Scientist: The target is a DUF2564 domain-containing protein from Bacillaceae: MSNFNNFEDVEMKVKAAQRLVGYATMSMDKQQLTDASTAISQAREQLEKMKGLATDLDDEFLMKQEEDLTQVEHQLREAQI

The starting binder is an antibody Fv, numbered sequentially along each chain: VH: QVQLQESGPGLVKPSETLSLTCTVSGFSVGDYELHWVRQAPGKGLEWLGVILPGGYPYYNTPFTSRLTISVDTSKNQFSLKLSSVTAADTAVYYCARDGFSALAHWGQGTLVTVSS VL: EIVLTQSPDFQSVTPKEKVTITCRASQSIGTDLHWYQQKPDQSPKLLIKHASTLQSGIPSRFSGSGSGTDFTLTINSLEAEDAATYYCQQDHGAPDTFGQGTKLEIK

Structure prediction before any mutation:
Amino acid sequence: MSNFNNFEDVEMKVKAAQRLVGYATMSMDKQQLTDASTAISQAREQLEKMKGLATDLDDEFLMKQEEDLTQVEHQLREAQI
Amino acid sequence: QVQLQESGPGLVKPSETLSLTCTVSGFSVGDYELHWVRQAPGKGLEWLGVILPGGYPYYNTPFTSRLTISVDTSKNQFSLKLSSVTAADTAVYYCARDGFSALAHWGQGTLVTVSS
Amino acid sequence: EIVLTQSPDFQSVTPKEKVTITCRASQSIGTDLHWYQQKPDQSPKLLIKHASTLQSGIPSRFSGSGSGTDFTLTINSLEAEDAATYYCQQDHGAPDTFGQGTKLEIK
């Protein structure tokens, strides 16, 4: 976080969102679900910032991060229906 | 330079709580995913759980009722507590850091024996 | 739970030969597959992350390939110090899991 470049920060935040969503949807604990939603928002914000700074050489990295983040956004949404 | 080192009692009695501490240097415990992994003698690696930046622990399914992972940022340490141990919990316990996927940094491991 | 199955469980090898170890995932994990080397009485050492990215300080004779469900670790010219147990690991889906291990011994 404080010592990470933008690519590292995106990767960490998306990974954190994946972990939080995975466990919150298993427990269905309200605080964990809220924290998972916050982690998704933080990861999405950083990913969109990174897209604004990126070059064509970053496409594969960004595509992986986008796929992973989209998956957990859907997973959390489905769990709350 | 990144270093992790496990510490704690090497012998624990059945039904008691196994308690280990991982002391780290070269990074702040609050900044990285921190994992516990164990290996029973002669067996493979078993993932126990992780604690994320922000203090969010997640445990492998068989351990959800017995395992606690916590962090102490003031001491730059994180810990494992495993309650109600049996002989099946005898293993080498490793702490490890994940920061960009995969476990790039491991402690040396500490053997914990559960015996009467 | 995503099960990782390694093959073979054990292989006795002559130095300088090419060695191939496989890891198969029970469902697609993209490239979220990592390889570790563990020597007796030592902690595991990360060799390759994300299926194919060789880690700093690891000899270039090690390489990895694959995506989806089928992954391979290759040692192009085996050296005596490569005798160890090798594990694959995934962190695509919770919980993280390891393969059962592949032990390499020197003939």
């Amino acid at each position: 976080m404080s010592n990470f470049n933008n690519f590292e920060d995106v990767e960490m935040k998306v990974k954190a969102a994946q972990r939080l969503v995975g466990y919150a949807t298993m427990s269905m604990d309200k605080q964990q679900l809220t924290d998972a939603s916050t982690a998704i928002s933080q990861a999405r914000e950083q990913l969109e910032k990174m897209k604004g700074l990126a070059t064509d050489l970053d496409d594969e990295f960004l595509m992986k991060q986008e796929e992973d983040l989209t998956q957990v956004e859907h997973q959390l949404r489905e769990a709350q229906i | 330079q990144v270093q992790l080192q496990e510490s704690g009692p090497g012998l624990v009695k059945p039904s008691e709580t196994l308690s280990l501490t991982c002391t780290v240097s070269g990074f702040s415990v609050g900044d990285y995913e921190l994992h516990w992994v164990r290996q029973a003698p002669g067996k493979g690696l078993e993932w126990l759980g992780v604690i994320l930046p922000g203090g969010y622990p997640y445990y492998n399914t068989p351990f959800t009722s017995r395992l606690t992972i916590s962090v102490d940022t003031s001491k730059n340490q994180f810990s494992l507590k495993l309650s109600s141990v049996t002989a099946a919990d005898t293993a080498v316990y490793y702490c490890a850091r994940d920061g960009f996927s995969a476990l790039a940094h491991w402690g040396q491991g500490t053997l914990v024996t559960v015996s009467s | 739970e995503i099960v990782l199955t390694q093959s073979p469980d054990f292989q006795s090898v002559t130095p300088k030969e090419k060695v191939t170890i496989t890891c198969r995932a029970s469902q697609s994990i993209g490239t979220d597959l990592h390889w570790y080397q563990q020597k007796p009485d030592q902690s595991p050492k990360l060799l390759i992350k994300h299926a194919s990215t060789l880690q700093s300080g690891i000899p270039s004779r090690f390489s990895g390939s694959g995506s989806g469900t089928d992954f391979t670790l290759t040692i192009n010219s085996l050296e005596a110090e490569d005798a160890a147990t090798y594990y694959c690991q995934q962190d695509h889906g919770a919980p993280d899991t390891f393969g059962q291990g592949t032990k390499l011994e020197i003939k």

Where does it sit?

Colleague: On a mostly helical surface, where the target's Phe4, Met12, Leu20 and Tyr23 offer packing, and its Lys15, Arg19 and Lys64 meet acidic antibody residues. All structures and binding effects here are computed, not measured. Each mutant is built on and compared with the template, the best design so far.

Scientist: What does light-chain Asp32Tyr do? The aspartate forms a salt bridge with target Lys64.

Colleague: Predicted binding is weaker. The mutant has no reliable pose, so its contacts are unknown, but losing the charge pair is a plausible cause.

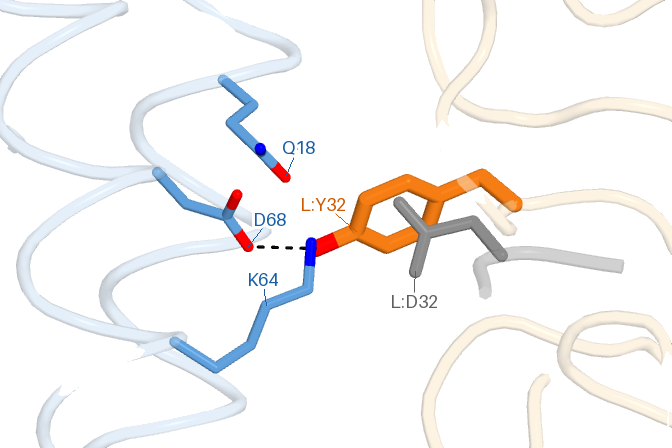
Light-chain Asp32Tyr, with the old side chain gray, the new one orange, and target Gln18, Lys64 and Asp68 blue. Each close-up shows one of several predicted models, with close polar atoms joined by dashes; the discussion ignores those that don't recur across predictions.

Scientist: And light-chain Asp32Gln, at the same salt bridge?

Colleague: It comes out behind in the prediction, again without a trustworthy placement. Polarity alone apparently cannot replace the negative charge.

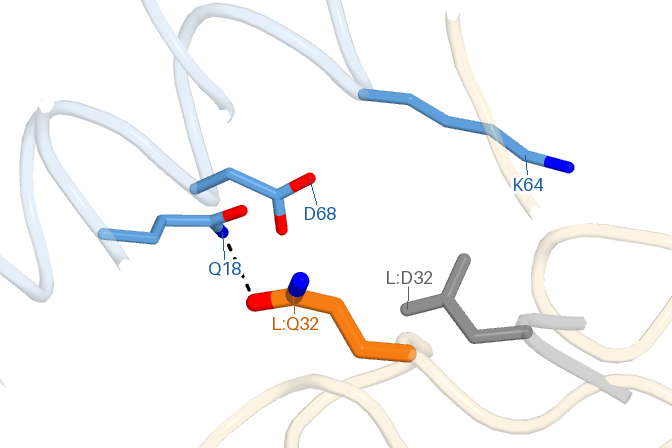
Light-chain Asp32Gln with target Gln18, Lys64 and Asp68.

Scientist: Heavy-chain Phe100Ile changes a CDR-H3 ring lying against target Glu8, Glu11 and Met12. What happens?

Colleague: Predicted binding is about the same. Isoleucine meets target Phe4, Glu8 and Glu11, suggesting that another hydrophobic side chain can serve here. The template keeps phenylalanine.

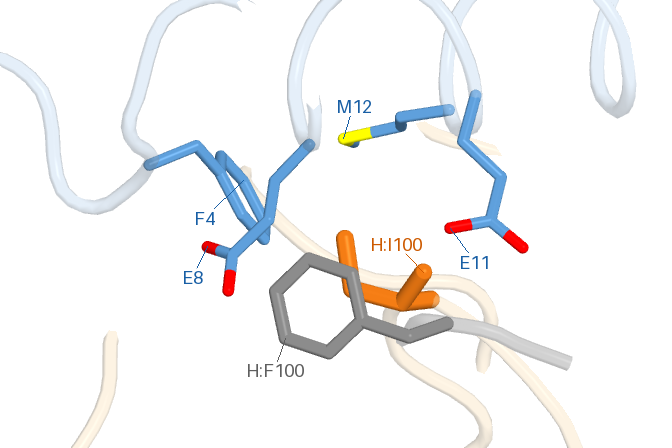
Heavy-chain Phe100Ile with target Phe4, Glu8, Glu11 and Met12.

Scientist: What about heavy-chain Asp98Ser? That aspartate only grazes target Lys15.

Colleague: The prediction is level, and aspartate stays. Serine makes no lasting contact, and in this template there is probably little to lose.

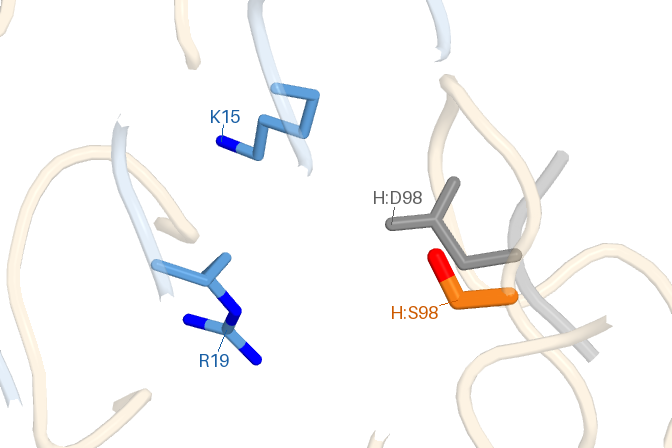
Heavy-chain Asp98Ser with target Lys15 and Arg19.

Scientist: And heavy-chain Gly99Leu, where glycine has no consistent contact with the target?

Colleague: Predicted binding hardly moves. Leucine doesn't engage the target either, so its bulk seems to go unused.

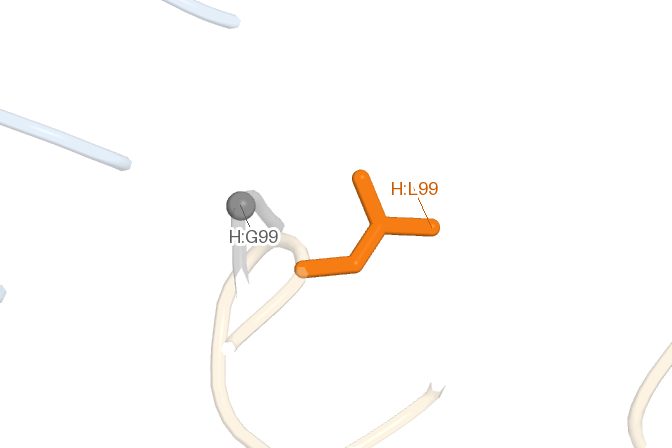
Heavy-chain Gly99Leu, with no target residue near enough to draw.

Scientist: In CDR-H1, heavy-chain Asp31 brushes target Ser2, Phe4 and Met12. How does Asp31Trp fare?

Colleague: It is predicted to weaken binding. The mutant cannot be placed with confidence, so no contacts explain why.

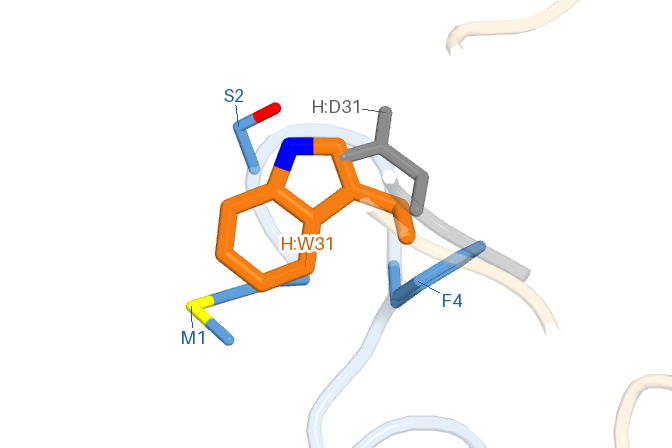
Heavy-chain Asp31Trp laid onto the template's pose, with target Met1, Ser2 and Phe4.

Scientist: What if that side chain is removed, with heavy-chain Asp31Gly?

Colleague: Predicted binding is weaker too, and the pose is uncertain. Since both a large and a tiny replacement lose ground, aspartate itself may matter more than its light contacts suggest.

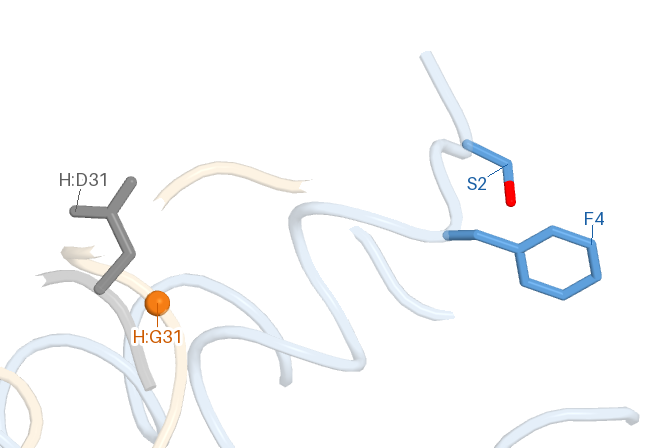
Heavy-chain Asp31Gly with target Ser2 and Phe4.

Scientist: Heavy-chain Tyr58Ile replaces a CDR-H2 ring resting on target Tyr23. What follows?

Colleague: Predicted binding is much stronger, and this mutant becomes the template. Isoleucine nestles against target Arg19, Leu20 and Tyr23. Heavy-chain Tyr56 now reaches target Tyr23, light-chain His92 hydrogen-bonds to target Gln71, and light-chain Ala94 touches target Gly22, while heavy-chain Leu52 leaves target Arg19. The compact, branched side chain may fit this helix face better, letting both chains settle against the target.

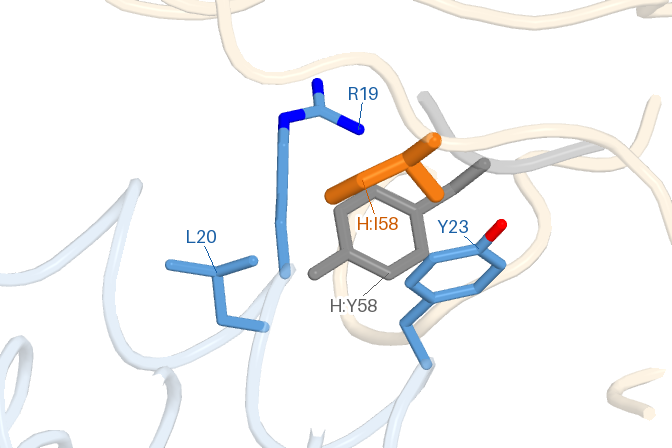
Heavy-chain Tyr58Ile with target Arg19, Leu20 and Tyr23.

Scientist: In this template, heavy-chain Glu33 lies against target Lys15 and Arg19, forming salt bridges with both. What does Glu33Gln do?

Colleague: It comes out ahead in the prediction and is carried into the template. Glutamine hydrogen-bonds to target Arg19 and the backbone of target Met12. Light-chain Asp91 gains a salt bridge to target Arg19 and a backbone hydrogen bond with target Lys15, while heavy-chain Asp98 loses its bridge to that lysine and some packing shifts. An amide can donate a hydrogen bond where a carboxylate cannot, which may repay the lost charge, especially with other acids nearby.

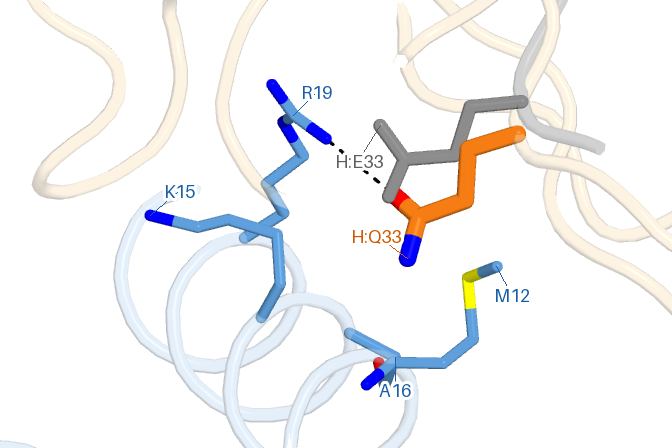
Heavy-chain Glu33Gln with target Met12, Lys15, Ala16 and Arg19.

Scientist: And light-chain Asp32Trp? The aspartate still pairs with target Lys64, but sits near the like charge of target Asp68.

Colleague: Predicted binding is much weaker. Tryptophan lies against target Lys15, Gln18 and Asp68, but the salt bridge goes, as does light-chain Asp91's backbone hydrogen bond. New contacts here and elsewhere apparently cannot replace the charge pair, consistent with the tyrosine and glutamine mutants.

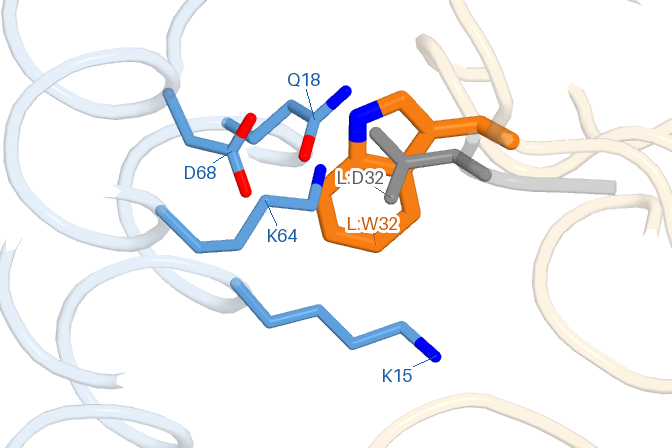
Light-chain Asp32Trp with target Lys15, Gln18, Lys64 and Asp68.

Scientist: In CDR-L3, light-chain Pro95 touches target Met26. What about Pro95Phe?

Colleague: It ties in the prediction, so proline stays. Phenylalanine reaches target Tyr23 as well as Met26, but among other shifts, heavy-chain Gln33 loses its bond to the target backbone and heavy-chain Ile58 leaves target Leu20. Gains and losses may cancel.

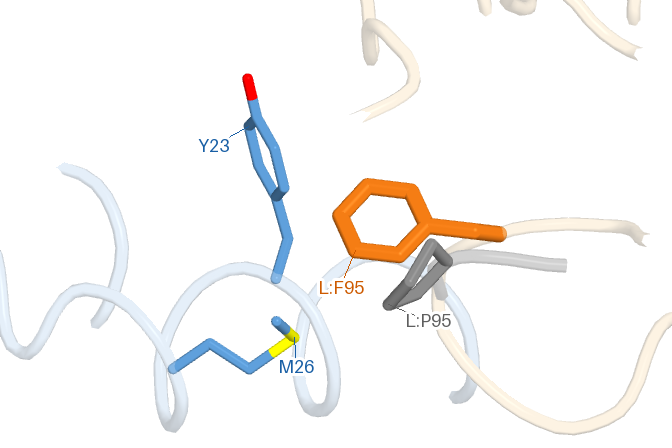
Light-chain Pro95Phe with target Tyr23 and Met26.

Scientist: Heavy-chain Ser101 hydrogen-bonds to target Glu11. How does Ser101Leu compare?

Colleague: Predicted binding is essentially unchanged. Leucine has no stable contact, while heavy-chain Gln33 picks up target Ala16. The serine's bond seems dispensable.

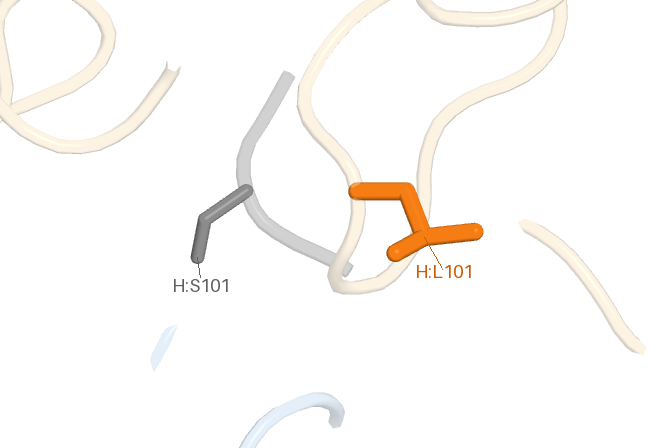
Heavy-chain Ser101Leu, with the template laid onto the mutant's pose and no target residue near enough to draw.

Scientist: And heavy-chain Ser101Asn, a polar replacement for the same serine?

Colleague: Also level in the prediction, with the same contact changes, so serine remains. Its hydrogen bond may be worth little more than one to water.

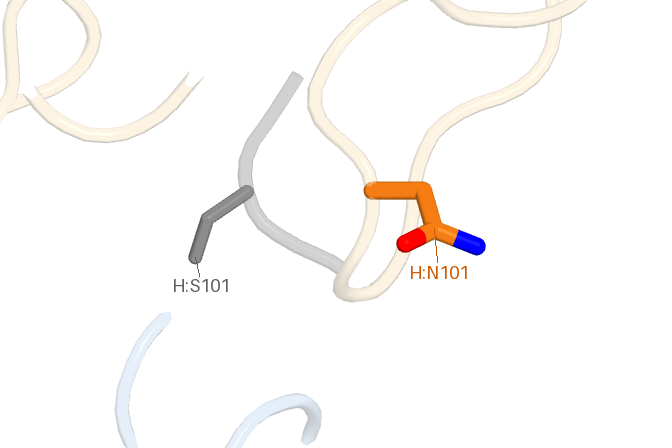
Heavy-chain Ser101Asn, with the template laid onto the mutant's pose and no target residue within drawing range.

Scientist: Heavy-chain Asp98 now forms a salt bridge with target Arg19. What does Asp98Val do?

Colleague: The edit is predicted to weaken binding. Valine touches target Met12 instead, heavy-chain Phe100 shifts off target Phe4 and Met12, and light-chain His92 loses its bond to target Gln71. Serine was tolerated before this salt bridge formed, so the acid's value probably depends on the template, though valine's shape could also contribute.

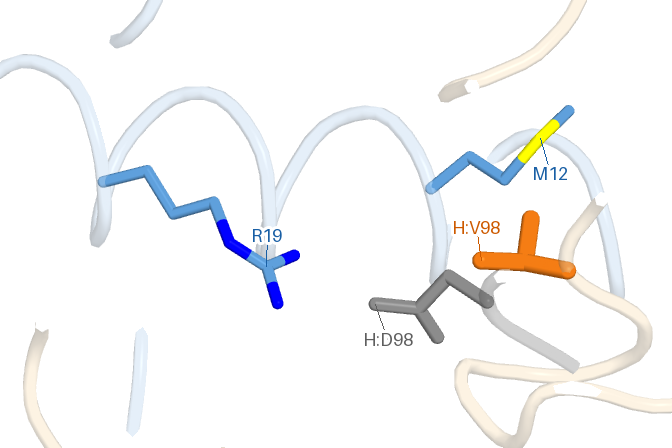
Heavy-chain Asp98Val with target Met12 and Arg19.

Scientist: What about heavy-chain Tyr56Arg? The tyrosine lies against target Leu20 and Asp35, hydrogen-bonding to the latter.

Colleague: It comes out behind in the prediction. Arginine forms a salt bridge with target Asp35 but gives up Leu20. Tyrosine likely suits this mixed patch because it serves both the nonpolar and the polar partner.

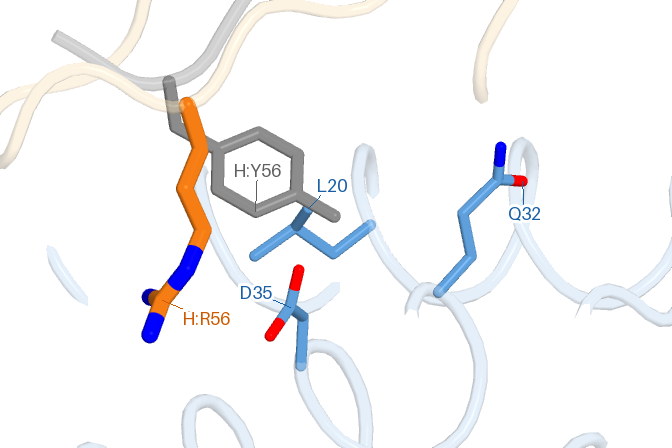
Heavy-chain Tyr56Arg with target Leu20, Gln32 and Asp35.

Scientist: Which design is best overall?

Colleague: Heavy-chain Tyr58Ile + Glu33Gln, with a confidently modelled interface and much stronger predicted binding than the start: VH: QVQLQESGPGLVKPSETLSLTCTVSGFSVGDYQLHWVRQAPGKGLEWLGVILPGGYPIYNTPFTSRLTISVDTSKNQFSLKLSSVTAADTAVYYCARDGFSALAHWGQGTLVTVSS VL: EIVLTQSPDFQSVTPKEKVTITCRASQSIGTDLHWYQQKPDQSPKLLIKHASTLQSGIPSRFSGSGSGTDFTLTINSLEAEDAATYYCQQDHGAPDTFGQGTKLEIK

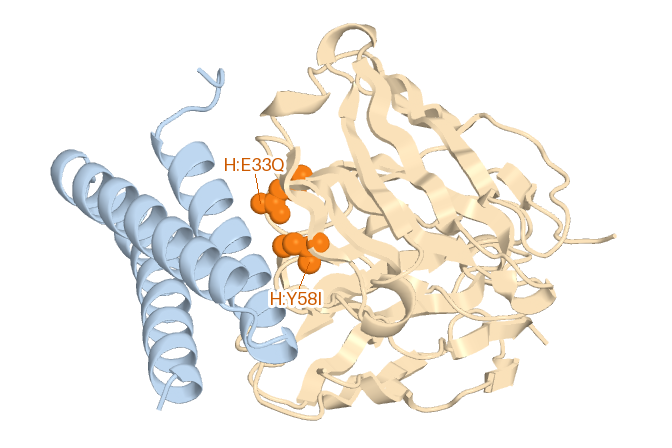
The final complex, with the target pale blue, the binder pale orange and heavy-chain Tyr58Ile + Glu33Gln as orange spheres.

Scientist: So what does this target want from a binder?

Colleague: The predictions favor a compact hydrophobic side chain at heavy-chain 58 against target Arg19, Leu20 and Tyr23, an amide at heavy-chain 33 that reaches the target backbone, and tyrosine at heavy-chain 56. Heavy-chain 100 accepts phenylalanine or isoleucine.

They also favor aspartate at light-chain 32 opposite target Lys64, at heavy-chain 98 once it pairs with target Arg19, and, for less clear reasons, at heavy-chain 31. Light-chain Asp91 and Asp96 also pair with the target's basic patch, though no mutant tests them. Extra bulk at heavy-chain 99 or 101 or light-chain 95 brings no predicted gain. The trades to avoid are giving up the aspartate salt bridges for more packing, and giving up heavy-chain Tyr56's packing for a new charge pair.